A glutamate on one of the target's helices is the landmark of this site, where it meets two arginines of the starting binder. The target is a BadM/Rrf2 family transcriptional regulator from the Terrabacteria group, possibly a single domain of it, and the binder is a 113-residue nanobody. Every structure and binding change here is computed, reflecting a model's judgment of each interface rather than a measurement.

Target sequence: MQLNKTTDYAVRIVMFLSQQNDIVTSEEISEATQVSKNYIMRILRKLSKAGLLKMVRGTKGGFQVAKPADEISLYDVIVIMEPTIQINPCLEDEEDCSLYATGSCPVRRFYLSLQEELESKLKSTTIEKLKNSGGGVRYLDSS

Starting nanobody: QVQLQESGGGLVQPGGSLRLSCAASGTIFGFSAMGWYRQAPGKERELVASINDYGDTRYAESVEGRFTISRDNVKNTLYLQMNSLKPEDTAMYYCRDFWSRSWGQGTQVTVSS

The two are predicted to dock like this:
Amino acid sequence: MQLNKTTDYAVRIVMFLSQQNDIVTSEEISEATQVSKNYIMRILRKLSKAGLLKMVRGTKGGFQVAKPADEISLYDVIVIMEPTIQINPCLEDEEDCSLYATGSCPVRRFYLSLQEELESKLKSTTIEKLKNSGGGVRYLDSS
Amino acid sequence: QVQLQESGGGLVQPGGSLRLSCAASGTIFGFSAMGWYRQAPGKERELVASINDYGDTRYAESVEGRFTISRDNVKNTLYLQMNSLKPEDTAMYYCRDFWSRSWGQGTQVTVSS
């Protein structure tokens, strides 16, 4: 599995918005996250359609998260933005498996276990948890 | 939680130069893109220049080629070098941290003979 660049942008946008108390315009989101105006609206609409963001229309419109940061996981963002999160085609359909896998195939069983561990890790990794892990926070000297 | 303090404004003749500084302090989240805005009397605040963590810069068309944005990550200071100043550059200049959406108090630049 290799995540698309727009997925990384979506995670950045959700991290930014989860730290705001108000409705934020697409222009402000683009400035803060450094996601270009050409990509920003497509990502924002996709996240809104999936229910992760609220889109507010009108002259004072914009976007906000639909849930608190501790209720949004990396899994939630990734499955919206990626066509698949399967690590191998074998996991989608046994008949399409190039390993000629049966129900007892040890390679396919290992891939299933690894897939479950991957998904469990993504589901347990909330935006709040990422914020609190110390990445991206700095304390500046007052001098 | 970001504190921003601008300095370096003043009165200058047309064609002159000024260098603005913005000292940043407090807690910064790791996406620390910053920018300079300006607001002339009776007008809306407009973006003049911005710089991201990678050093990529953007400029308003009206200042491109005359102004240079830069930052010193050791001093946590944002700069704006303003050359070939014109009367239409007269405004209050503000520093902004884009992630926190924080503003400084502003520094006045006046270009007149």

Numbering is sequential along each chain and follows no antibody scheme. The landmark, target Glu28, forms salt bridges with Arg96 and Arg101 of the binder's CDR3 loop. Nearby, binder Trp99 lies against target Arg12 and Phe16. CDR1 makes backbone hydrogen bonds to target Gly136, Arg138 and Leu140, while CDR2 touches target Gln34. Each design mutates the working design, the best so far, and is compared with it.

## Design 1: Trp99Phe

By the model's reckoning, the Trp99Phe variant is a weaker binder than the working design. In CDR3, Trp99 packs against target Arg12, Phe16 and Thr33 and hydrogen-bonds to Gln19. Phenylalanine is still aromatic, but it is smaller and its ring has no hydrogen-bond donor, which may account for the loss. The variant cannot be placed reliably, so its contacts are unknown.

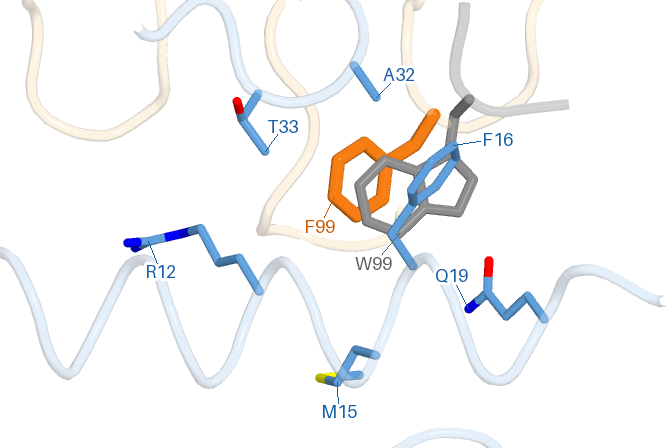
Trp99Phe, with the old side chain gray, the new one orange, and target Arg12, Met15, Phe16, Gln19, Ala32 and Thr33 blue. Here and below, any dashes link polar atoms that lie close in one sampled model; the discussion ignores those that don't recur across predictions.

## Design 2: Asn52Ser+Trp99Phe+Ser100Asp

Carrying Asn52Ser+Trp99Phe+Ser100Asp, the binder is predicted to be impaired in binding. Besides replacing the tryptophan again, this shortens CDR2's Asn52, which rests on target Gln34, and adds a charge at CDR3's Ser100, which has no regular contact. No dependable pose emerges. Since Trp99Phe is unfavorable alone, the other mutations can only be said not to rescue it.

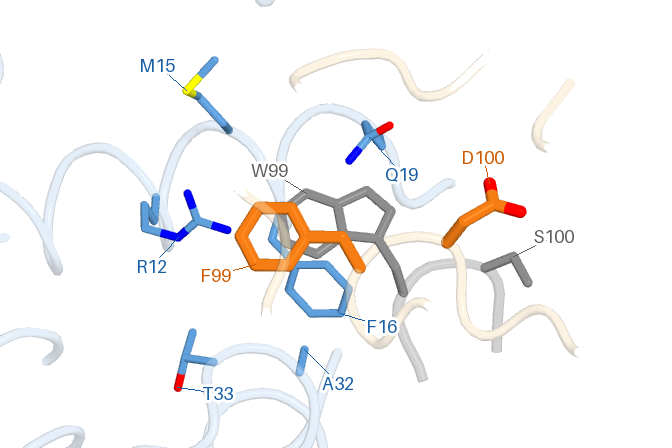
Trp99Phe and Ser100Asp, with target Arg12, Met15, Phe16, Gln19, Ala32 and Thr33.

## Design 3: Phe29Ile+Phe31Lys+Phe98Leu

Relative to the working design, Phe29Ile+Phe31Lys+Phe98Leu seems, in the model, to favor complex formation. In CDR1, Phe29 packs on target Met15, Gly136 and Val137, whereas Ile29 has no lasting partner. Phe31 lies against target Arg12, whereas Lys31 only grazes Gly135. In CDR3, Leu98 keeps the phenylalanine's contact with target Ala32 but not with Glu31.

The binder also shifts. Its Gly30 loses a backbone hydrogen bond to target Gly136, Asn76 leaves Leu140, and Trp99 comes off Arg12. In exchange, framework Leu47 reaches target Glu31, and both Ser50 and the Asp56 backbone hydrogen-bond to Gln34. The gain plausibly comes from this new seating, though no one mutation can be credited from this comparison. All three enter the working design.

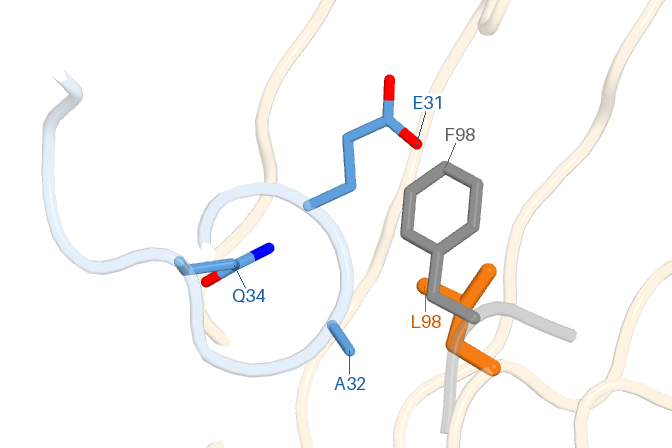
Phe98Leu, with target Glu31, Ala32 and Gln34.

## Design 4: Asp53Glu

In the Asp53Glu variant, the modelled interaction with the target is strengthened. Asp53, in CDR2, has no consistent partner, but Glu53 forms a salt bridge with target Arg12. The charge is the same, so the extra methylene probably supplies the reach that aspartate lacks. Glu53 is carried forward.

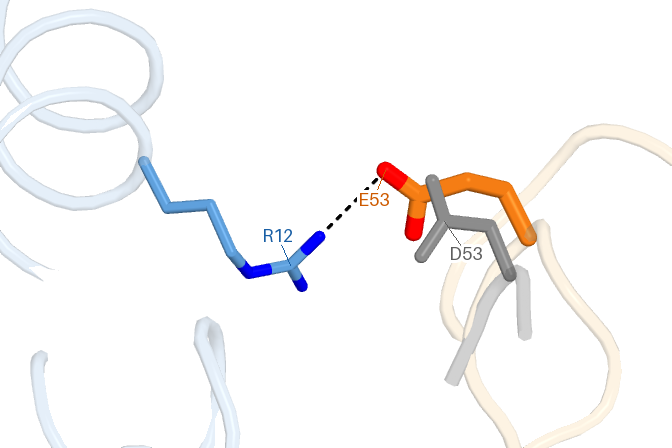
Asp53Glu, with target Arg12.

## Design 5: Arg101Glu

If the binder is given Arg101Glu, it is predicted to bind far worse. Arg101 ties CDR3 to target Asp22 and Glu28 through salt bridges and packs on Val24. Glutamate holds none of these contacts, and the binder adopts another pose. Losing the arginine's pairing with this acidic patch is the likely cause, perhaps compounded by repulsion.

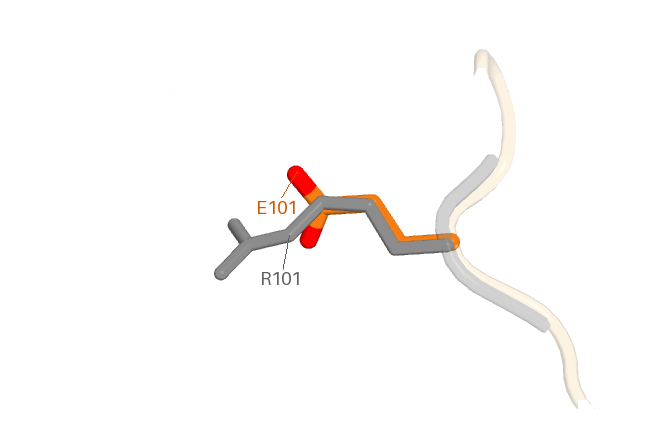
Arg101Glu, with the old binder laid onto the new pose and no target residue near enough to draw.

## Design 6: Arg101Ser

Following Arg101Ser, the computed complex is much less stable. The short, neutral serine replaces neither the salt bridges to target Asp22 and Glu28 nor the packing on Val24, and the binder again sits differently. Removing the arginine evidently does harm even without introducing a negative charge.

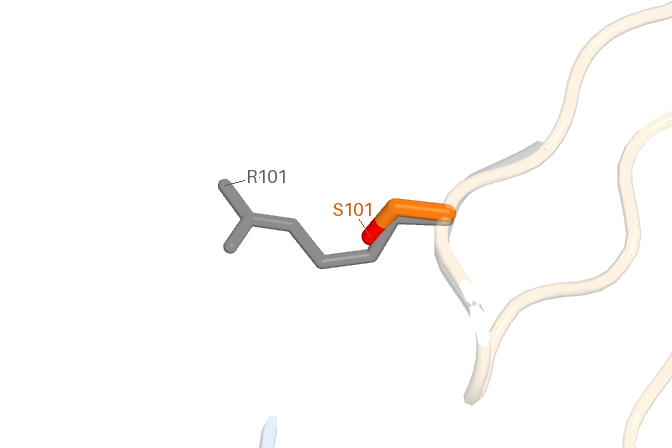
Arg101Ser, with the old binder superimposed on the new pose and no target residue within drawing range.

## Design 7: Tyr54Trp+Arg96Met+Leu98Arg

The model rates Tyr54Trp+Arg96Met+Leu98Arg a far weaker binder than the working design. CDR2's Tyr54, which only brushes target Arg12, becomes bulkier. In CDR3, methionine cannot make Arg96's salt bridge to target Glu28, and a long, charged side chain replaces the leucine on Ala32. Either CDR3 change could be costly, but the mutations come together and the pose is uncertain, so their effects cannot be separated here.

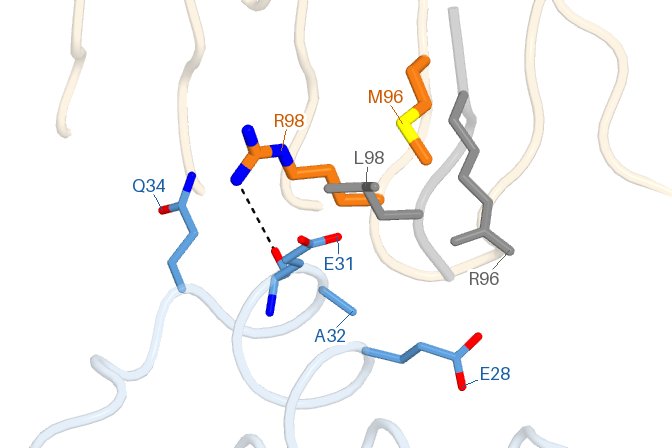
Leu98Arg and Arg96Met, with target Glu28, Glu31, Ala32 and Gln34.

## Design 8: Arg101Lys

With Arg101Lys, the binder is severely impaired in predicted binding. Lysine keeps the positive charge, yet the model finds no settled pose. Arginine's longer reach and flat guanidinium group, with several hydrogen-bond donors, may be what lets it engage target Asp22 and Glu28 together. Charge alone appears insufficient.

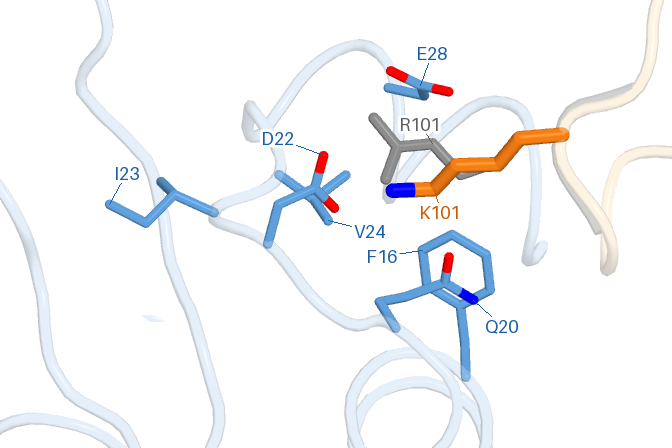
Arg101Lys laid onto the earlier design's pose, with target Phe16, Gln20, Asp22, Ile23, Val24 and Glu28.

## Design 9: Leu98Phe

Against the working design, Leu98Phe is predicted to strongly disfavor complex formation. The restored phenylalanine packs on target Glu31 as well as Ala32, and as the binder shifts, its Trp99 gains a hydrogen bond to Gln19 and its Arg101 touches Phe16. However, framework Tyr37 and Leu47 leave target Glu31, and Ser50 loses its hydrogen bond to Gln34.

The larger ring seems to buy local contact at the expense of the wider fit. This reversal isolates position 98 and suggests that leucine contributes to the gain in design 3.

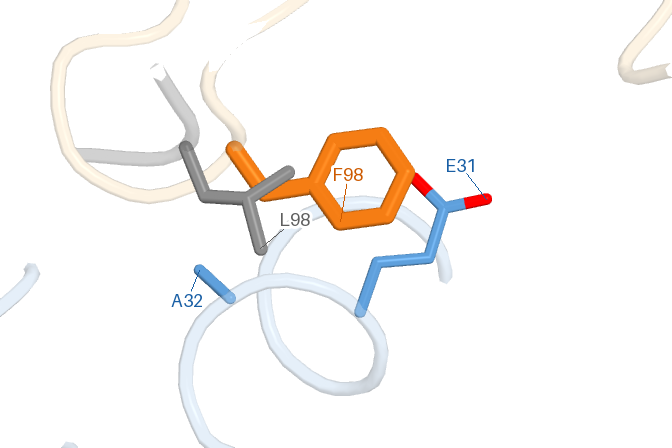
Leu98Phe, with target Glu31 and Ala32.

## Design 10: Ile51Ser

In the Ile51Ser variant, the computed interaction is greatly weakened. Ile51, in CDR2, makes only glancing contact with target Gln34, and serine has no stable contact. The larger changes are indirect: the pose moves, binder Ser50 and Asp56 lose their hydrogen bonds to Gln34, and Tyr37 leaves Glu31. The hydrophobic isoleucine probably braces CDR2 so that its neighbors line up with the target.

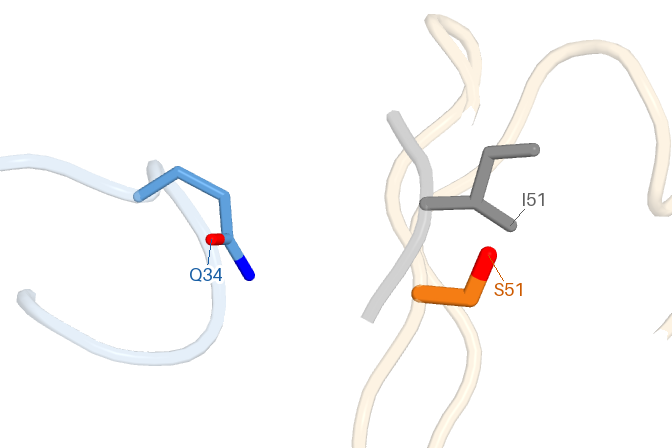
Ile51Ser, with target Gln34.

## Design 11: Arg58His

Given Arg58His, the binder is expected to bind far worse. Arg58, in CDR2, packs against target Gln34, which the shorter histidine scarcely reaches. The salt bridge from binder Glu53 to target Arg12 also disappears. The long arginine may help hold the loop in position, although the contacts do not show how the second loss arises.

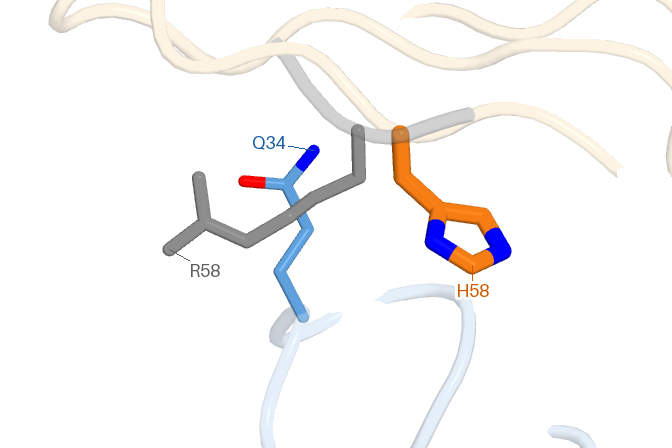
Arg58His, with target Gln34.

## Design 12: Arg101Asp

After Arg101Asp, the modelled complex is far less stable. Aspartate is short and carries the same charge as target Asp22 and Glu28, making it a poor substitute for the arginine that bridges them. As with glutamate, it finds no steady partner and the binder takes a different pose.

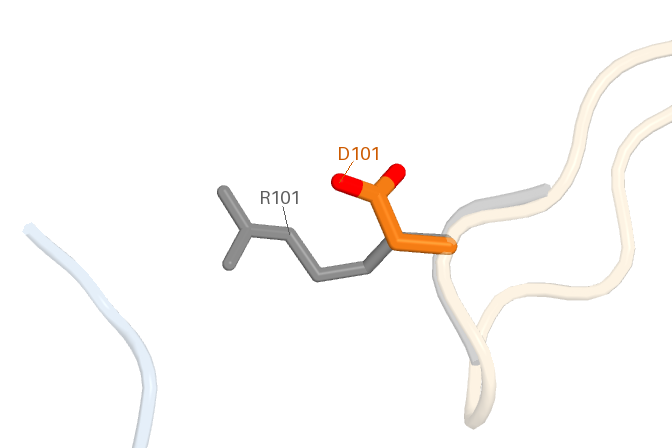
Arg101Asp, with the old binder overlaid on the new pose and no target residue close enough to show.

## Design 13: Arg101Leu

By the model's estimate, the Arg101Leu variant is a much weaker binder. Leucine could in principle pack on target Val24, but it offers nothing to Asp22 or Glu28, and the complex has no trustworthy pose. Acidic, small polar, hydrophobic and lysine replacements all fare badly, pointing to a need for arginine itself.

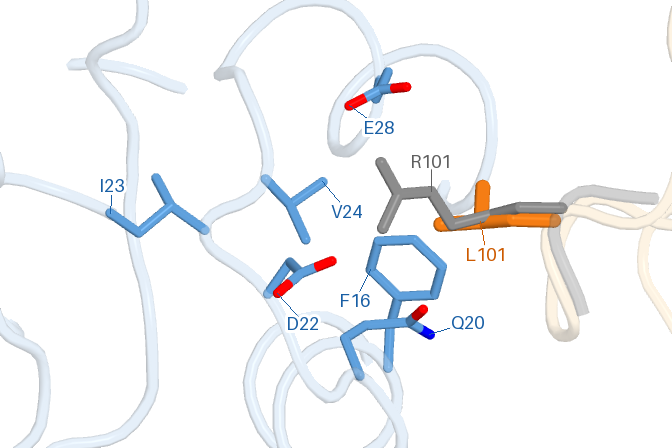
Arg101Leu, with target Phe16, Gln20, Asp22, Ile23, Val24 and Glu28.

## Design 14: Leu98Arg

Carrying Leu98Arg alone, the binder is heavily impaired in predicted binding. Leu98 rests on target Ala32, whose methyl group suits a compact nonpolar partner. Arginine is probably too long and polar there, despite the nearby target Glu31, though no reliable pose confirms this. This mutation could by itself explain design 7, leaving the effects of Tyr54Trp and Arg96Met unresolved.

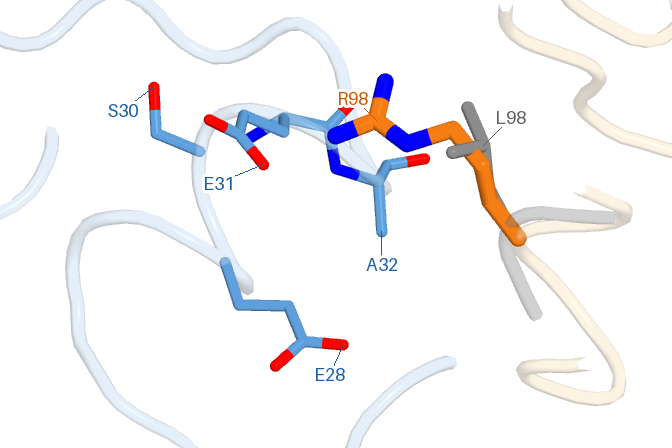
Leu98Arg laid onto the earlier design's pose, with target Glu28, Ser30, Glu31 and Ala32.

## Design 15: Ala33Val

Compared with the working design, Ala33Val is predicted to favor complex formation. In CDR1, Ala33 just touches target Ala32, and valine lightly touches both Ala32 and Arg12. Binder Leu98 also gains packing on target Glu31. The added methyl groups may tighten the fit, but such light contacts only partly explain the improvement. Val33 joins the working design.

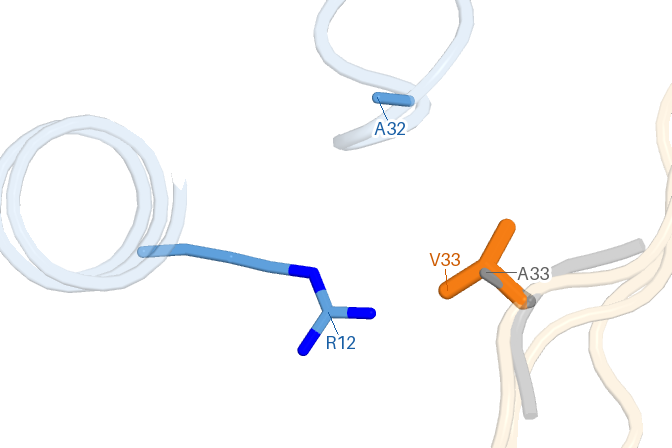
Ala33Val, with target Arg12 and Ala32.

## Design 16: Leu98Thr

In the Leu98Thr variant, the predicted interaction is weakened. Threonine keeps the packing on target Glu31 and Ala32. Binder Val33 now packs on Ala32 and Gln34, and Arg96 gains a salt bridge to Glu31. Against this, binder Tyr37 and Leu47 lose Glu31, and the Asp56 backbone loses its hydrogen bond to Gln34. As with phenylalanine, the framework contacts go, suggesting that leucine's size and shape best support them.

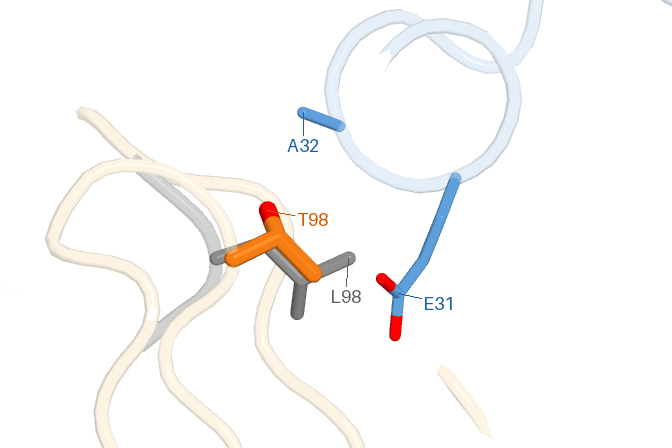
Leu98Thr, with target Glu31 and Ala32.

## The resulting nanobody

The best overall is design 15, which carries Phe29Ile+Phe31Lys+Ala33Val+Asp53Glu+Phe98Leu. It is predicted to bind far better than the starting nanobody, and its modelled interface is confident.

Final sequence: QVQLQESGGGLVQPGGSLRLSCAASGTIIGKSVMGWYRQAPGKERELVASINEYGDTRYAESVEGRFTISRDNVKNTLYLQMNSLKPEDTAMYYCRDLWSRSWGQGTQVTVSS

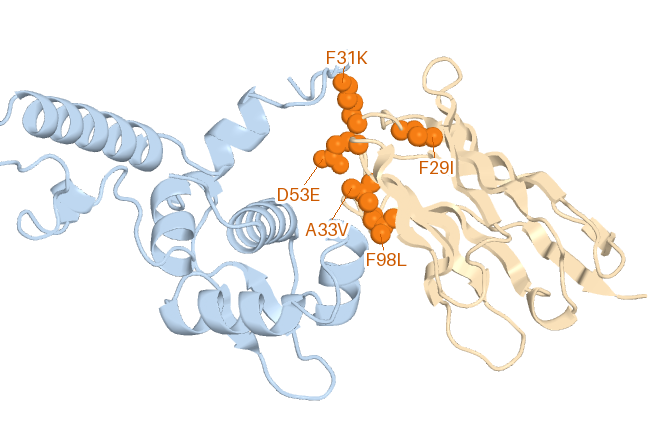
The whole final complex, with the target pale blue, the binder pale orange, and side chains that differ from the start as orange spheres.

## What this target wants

The predictions favor a binder seated on target Arg12, Glu28, Glu31, Ala32 and Gln34 through CDR2, CDR3 and the framework, even at the cost of some starting CDR1 contacts. In CDR3, they favor arginine at 101 facing target Glu28, which also pairs with Arg96, a residue never mutated alone. Position 99 prefers tryptophan, which in the final model spreads over target Arg12, Met15, Phe16, Gln19 and Ala32. Position 98 prefers the medium-sized, nonpolar leucine, with binder Tyr37 and Leu47 against target Glu31.

In CDR2, the predictions favor glutamate at 53 to reach target Arg12, a hydrophobic Ile51 and a long Arg58. Binder Ser50, Asn52 and the Asp56 backbone supply hydrogen bonds to target Gln34. In CDR1, valine is preferred to alanine at 33.

They argue against replacing Arg101, even with lysine, against shrinking Trp99, Ile51 or Arg58, and against phenylalanine, arginine or threonine at 98. New local contacts are best treated with caution when they cost the binder its modelled hold on target Glu31 and Gln34.